The target is an archaeal YhcG N-terminal domain-containing protein.

Target sequence: MNKQLLEDLHFILDEVEAKIGNKIEKILVEMYWQIGYCLREYPKEEITVIIKELSILLNVEEKILLDSYYFYKEYPLKKKIGRIGA

Starting binder sequence: MFKFIKKFEELLEKLKNPKDLKEFKKKVVKEIEDIEDPELREEIKEFFEEVIDVLIEGMEIGVISKDKVKYMVKLLLIRIEFLIELFEKKKKQ

In silico complex, binder last:
Amino acid sequence: MNKQLLEDLHFILDEVEAKIGNKIEKILVEMYWQIGYCLREYPKEEITVIIKELSILLNVEEKILLDSYYFYKEYPLKKKIGRIGA
Amino acid sequence: MFKFIKKFEELLEKLKNPKDLKEFKKKVVKEIEDIEDPELREEIKEFFEEVIDVLIEGMEIGVISKDKVKYMVKLLLIRIEFLIELFEKKKKQ
């Protein structure tokens, strides 16, 4: 019986899953910031049009794209976002 | 507008497993290699491959659903499109 080996393997797999999950969440936050930052580079009149076009093109809810814009506005400093996304 | 994203519109809806995502990665990298500016090309390739590889690994070990993978890939392509657009704007104006 290798209960210890099975427990060790289970623990290792849990650690790998947590590590990958954390990377995924960090990447998601970073992408939100980058999208919001890029939308800031466009005139306000264009932002609504761009969000609608992307929503239709990619079948992504406008709310999600708009939320990325407001996320950038709340956290405009790159150093701050880098710590969160890293 | 959105010329880069439009190349992958149909493939995006078909990403169901790690094999599909690996094939998708190859197709997108081919398009990234066509970017003329070497600094922009390398920057886009680096973060694209990093994100895609994490998503492939996540699918393989079962920590991310195919629907969340599709969602994150869509965000990734949006980020790439904006980088290309902003670079082209600075270059011209």

All structures and binding outcomes described here are computed predictions, and none has been measured.

## Mutant 1

V54A/I64L/R79Y is predicted to bind far more weakly than the starting binder, our parent sequence. In the parent, binder V54 and I64 both cover target I24, and binder R79 rests against target Q34. The mutant cannot be placed reliably, so its contacts offer no explanation.

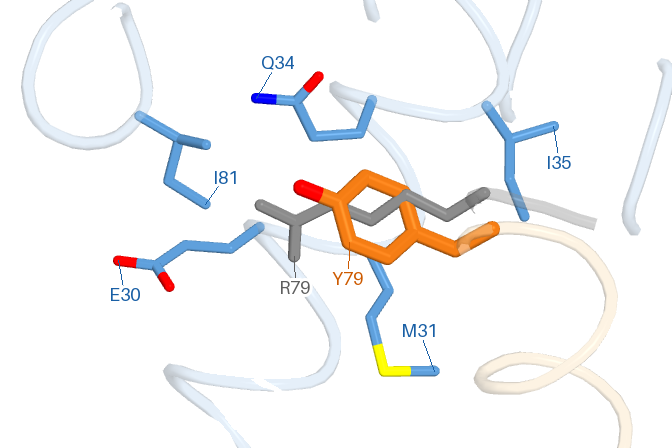
R79Y near target M31, Q34 and I35, with the old side chain gray, the new one orange and target residues blue. In every panel, a dashed line is a polar contact in that particular model; the description keeps to bonds found in a majority of the models.

## Mutant 2

With K68R/R79H/K89Y, predicted affinity falls sharply. Binder K68 originally forms a salt bridge with target E25, while K89 only grazes target Y42. Arginine preserves the charge at 68, but histidine at 79 is shorter and mostly neutral. No dependable complex emerges to show which change matters.

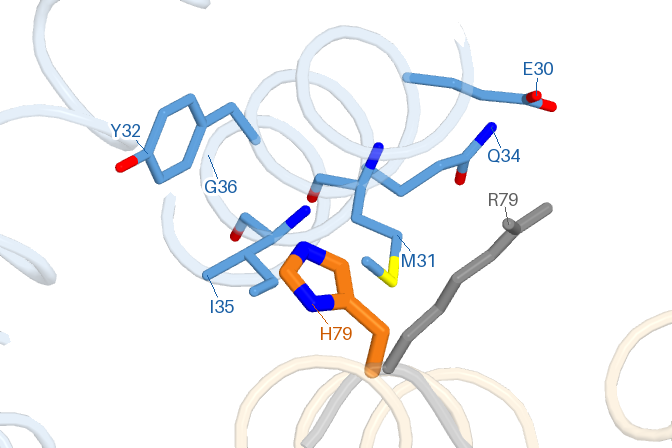
R79H laid onto the parent's pose, near target M31, Q34 and I35.

## Mutant 3

V51T/K92A is predicted to bind more tightly. Threonine, branched like valine, maintains the contact with target I27, and position 92 makes no lasting contact before or after. Binder F47 gains target E30 and binder F82 gains target I35, suggesting a subtle resettling of the interface. This becomes the parent sequence.

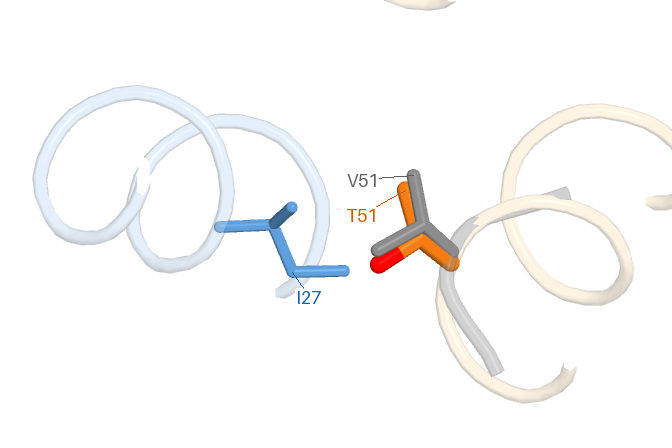
V51T beside target I27.

## Mutant 4

I64L/Y71F/I78M is predicted to destabilize the complex greatly. Binder L64 still meets target I24, but F71 lacks the hydroxyl that hydrogen-bonded to target Y32. In binder helix 4, M78 keeps target I35 and L58 while trading L54 for L65. Flexible methionine may fit this hydrophobic patch less well than isoleucine, though the accompanying changes cloud that inference.

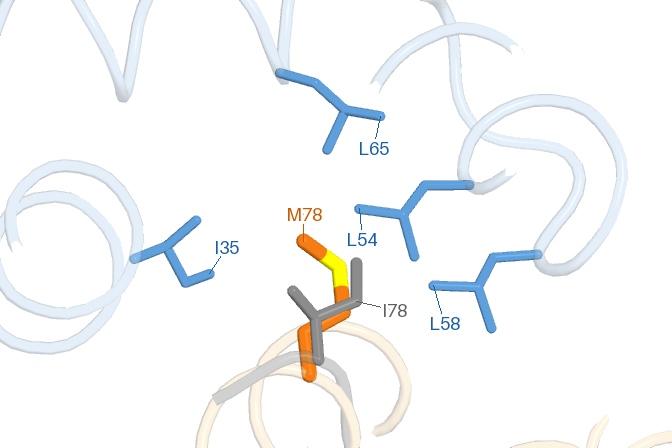
I78M among target I35, L54, L58 and L65.

## Mutant 5

Y71D/E85K leaves predicted affinity about the same, and the parent sequence stays. Aspartate gives up the tyrosine's contacts with target Y32 and I64, while position 85 still only brushes target Y42. Binder K68 also loses its salt bridge. Both that bridge and the ring at 71 appear dispensable here.

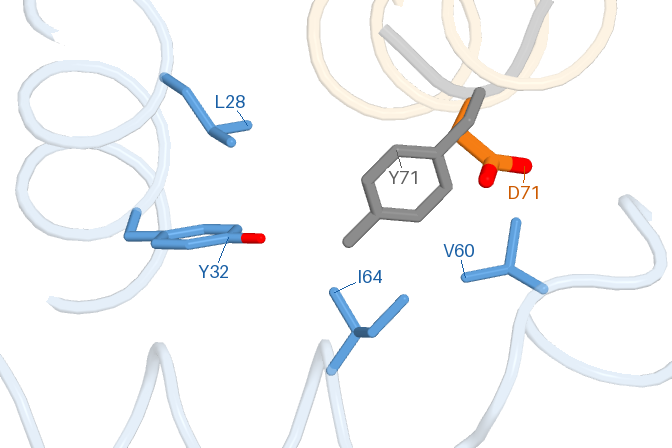
Y71D near target L28, Y32, V60 and I64.

## Mutant 6

F47W/R79L is predicted to bind more weakly. In binder helix 3, F47 lies against target E30 and M31, and the bulkier tryptophan loses both. L79 keeps target Q34 and adds M31 and I35, yet binder I5 and V54 shed hydrophobic contacts. Extra contact at one site does not guarantee a better interface.

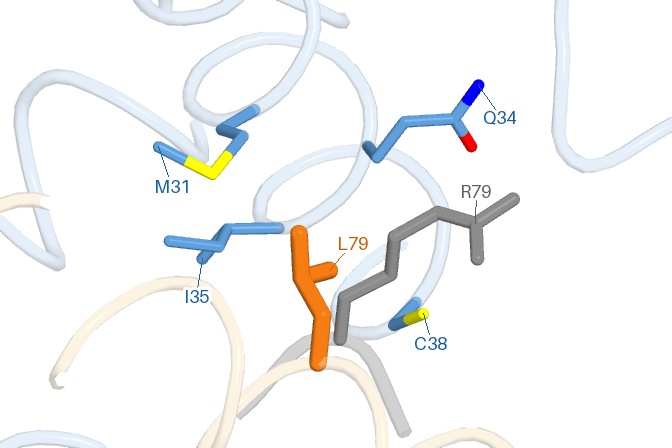
R79L beside target M31, Q34, I35 and C38.

## Mutant 7

Predicted affinity drops steeply with G58T/I64F/F82W/L83V, and the binder finds no reliable placement. The parent's F82 sits among target I35, C38, L39, I50 and L54, while its G58 and I64 lie near target I24. Enlarging these side chains could crowd the interface.

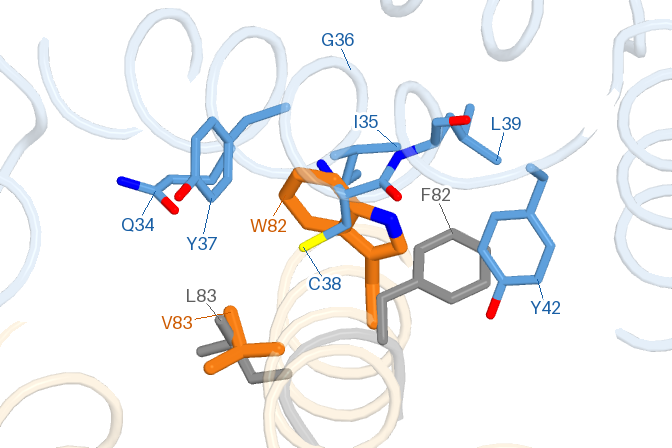
F82W/L83V laid onto the parent's pose, near target I35, C38, L39 and Y42.

## Mutant 8

F47R/E57Q/I64L/L86A is predicted to destabilize the complex. Binder R47 loses target E30 and M31, Q57 loosens from target I20, and A86 no longer reaches target E41. Binder L64 retains target I24, but T51 and V54 lose nonpolar contacts. Charged arginine may be a poor replacement for a ring lying against methionine.

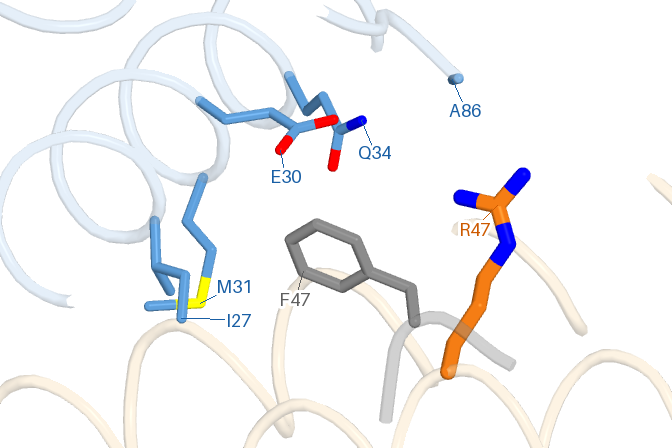
F47R near target I27, E30, M31 and Q34.

## Mutant 9

V63I/L75Y/I78E/E85L is predicted to bind much more weakly, with no trustworthy bound structure. In the parent, loop residue V63 touches target E17 and I20, while L75 and I78 flank target I35. Burying glutamate at 78 would be costly, and tyrosine may be too large at 75, but neither is tested alone.

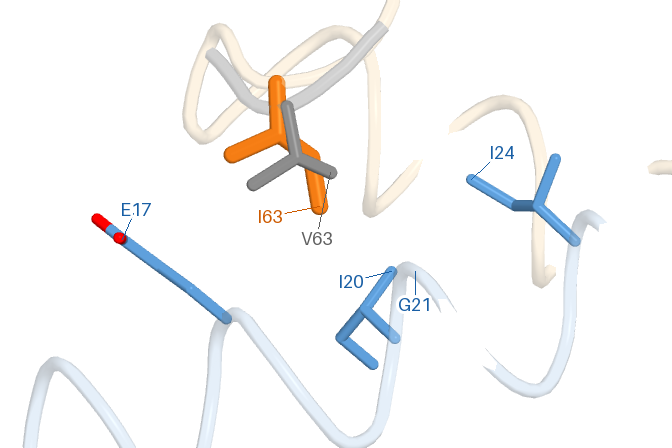
V63I laid onto the parent's pose, near target E17, I20, G21 and I24.

## Mutant 10

For G58K/Y71F/K89T, predicted affinity falls a long way. Binder K58 makes only glancing contact with target I24, F71 exchanges target Y32 for L28, and T89 loses the lysine's hydrogen bond to the target E41 backbone. Binder F47 and T51 also disengage, so lysine replacing tiny glycine may displace helix 3.

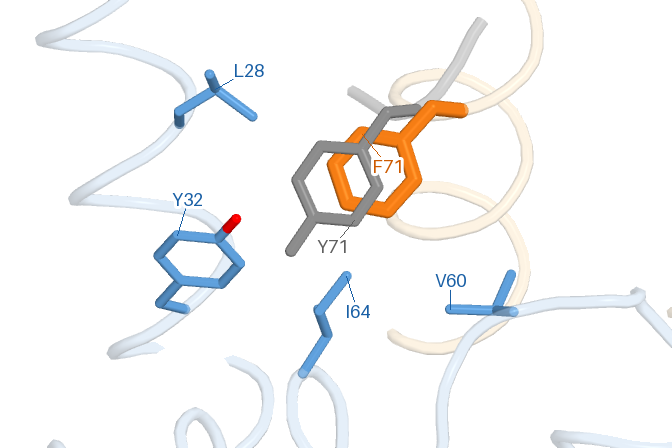
Y71F among target L28, Y32, V60 and I64.

## Mutant 11

F47Y/T51M/K68Y/M72V is predicted to destabilize the complex severely. Binder M72 normally spans target I24, I27, L28 and M31, a stretch that valine is probably too short to cover, and tyrosine at 68 cannot form a salt bridge. The mutant's placement is too uncertain to confirm either explanation.

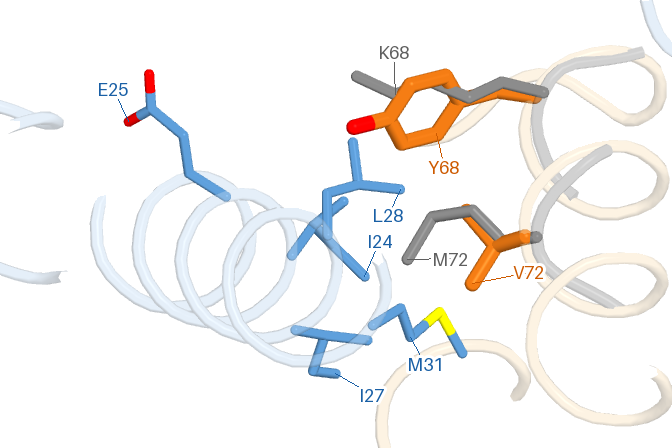
M72V/K68Y near target I24, E25, I27, L28 and M31.

## Mutant 12

Predicted affinity rises with M1H/E9A/E57Q/L86R. Binder H1 hydrogen-bonds to target E53, which methionine only skimmed, and R86 keeps the contact with target E41 while bringing a complementary charge. Binder A9 and Q57 ease away from target L57 and I20, respectively, removing acidic groups from beside hydrophobic residues. Any of these could contribute, and all enter the parent sequence.

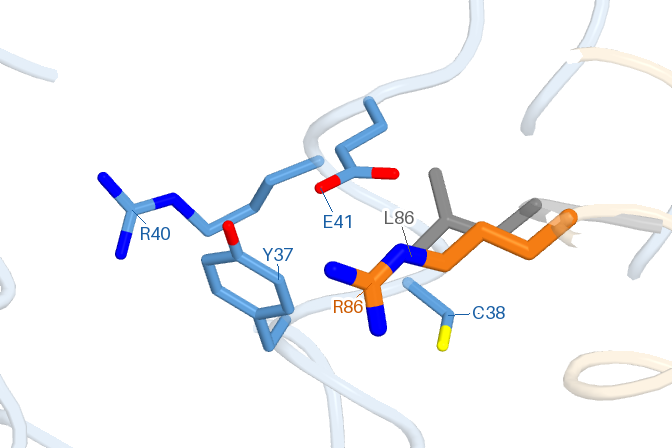
L86R beside target Y37, C38, R40 and E41.

## Mutant 13

F47K/I64V/L75A is predicted to bind more weakly. Binder K47 abandons target E30 and M31, while V64 retains target I24. The small A75 keeps target M31 and I35 but loses Y32, and binder I78 slips off target I35 and L54. Thinner hydrophobic coverage plausibly explains the result.

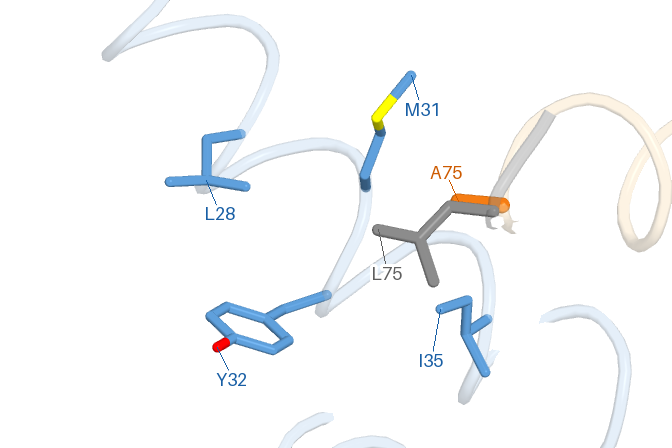
L75A near target L28, M31, Y32 and I35.

## Mutant 14

F2L/K6I/R79Q brings a large fall in predicted affinity. Binder F2 covers target E53, L54 and L57, whereas leucine reaches only L57, a contact that position 6 now loses. Binder Q79 touches target M31 and Q34 without arginine's hydrogen bond to Q34. The H1 hydrogen bond disappears too, suggesting that the binder's N-terminus loosens.

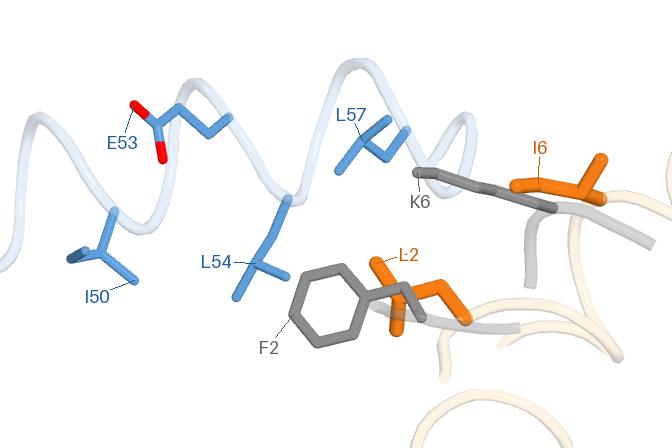
F2L/K6I near target I50, E53, L54 and L57.

## Mutant 15

I5A/Y71F/F82L is predicted to stabilize the complex and becomes the parent sequence. Each substituted residue makes fewer contacts: A5 keeps only target L58, F71 only target I64, and L82 target I35, C38 and L39. However, binder L77 gains target L58 and binder I78 gains target L65, so smaller side chains may let helix 4 settle more closely. Y71F itself seems unlikely to explain the predicted losses in mutants 4 and 10.

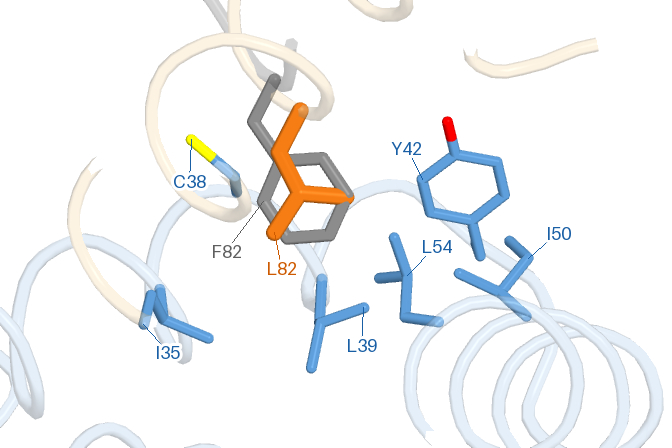
F82L among target I35, C38, L39, Y42, I50 and L54.

## Mutant 16

A9S/E50K/I78K/R86M is predicted to bind far more weakly, and no credible pose results. Positions 9 and 50 contribute little contact in the parent. Lysine at 78 would put a charge among target I35, L54, L58 and L65, while methionine at 86 forfeits the parent's salt bridge to target E41. Either could be costly.

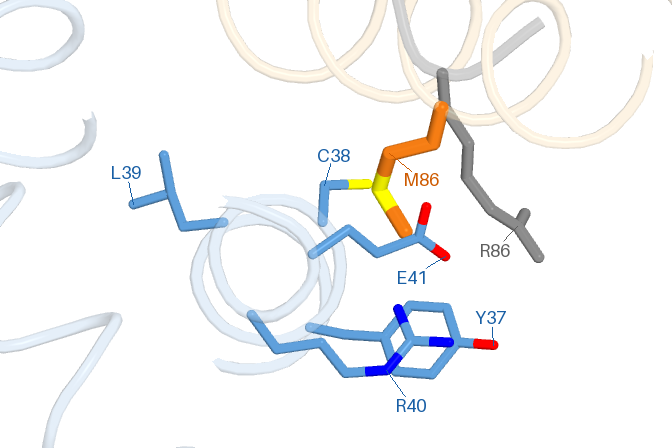
R86M laid onto the parent's pose, near target Y37, R40 and E41.

## What the target wants

The best design is mutant 15, which combines M1H/I5A/E9A/V51T/E57Q/Y71F/F82L/L86R/K92A and is predicted to bind far more tightly than the starting binder.

Final sequence: HFKFAKKFAELLEKLKNPKDLKEFKKKVVKEIEDIEDPELREEIKEFFEETIDVLIQGMEIGVISKDKVKFMVKLLLIRIELLIERFEKKKAQ

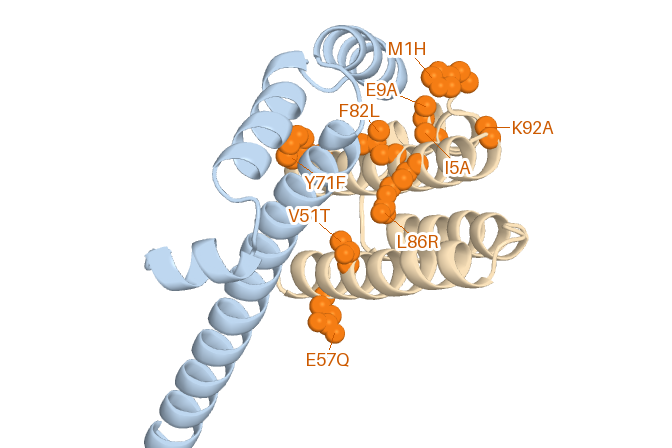
The final complex, with the target pale blue, the binder pale orange and side chains that differ from the start as orange spheres.

Because substitutions always come in groups, lessons about single positions remain inferences. The predictions favor a hydrophobic face on binder helix 4, with M72, L75, I78 and L82 covering target I24, L28, M31, I35, L39 and L58. Around it, they favor phenylalanine at binder 2 against target L54 and L57, phenylalanine at 47 against target M31, and branched T51, V54 and I64 along target I24 and I27.

At the edges, the favored design pairs binder H1 with target E53, R79 with target Q34, and R86 with target E41. Binder position 71 appears tolerant. The changes to avoid are charge at 78, bulk at 58 or 82, shortening at 72 or 75, and replacement of binder F47, I64, I78 or R79, since every mutant carrying one is predicted to bind more weakly.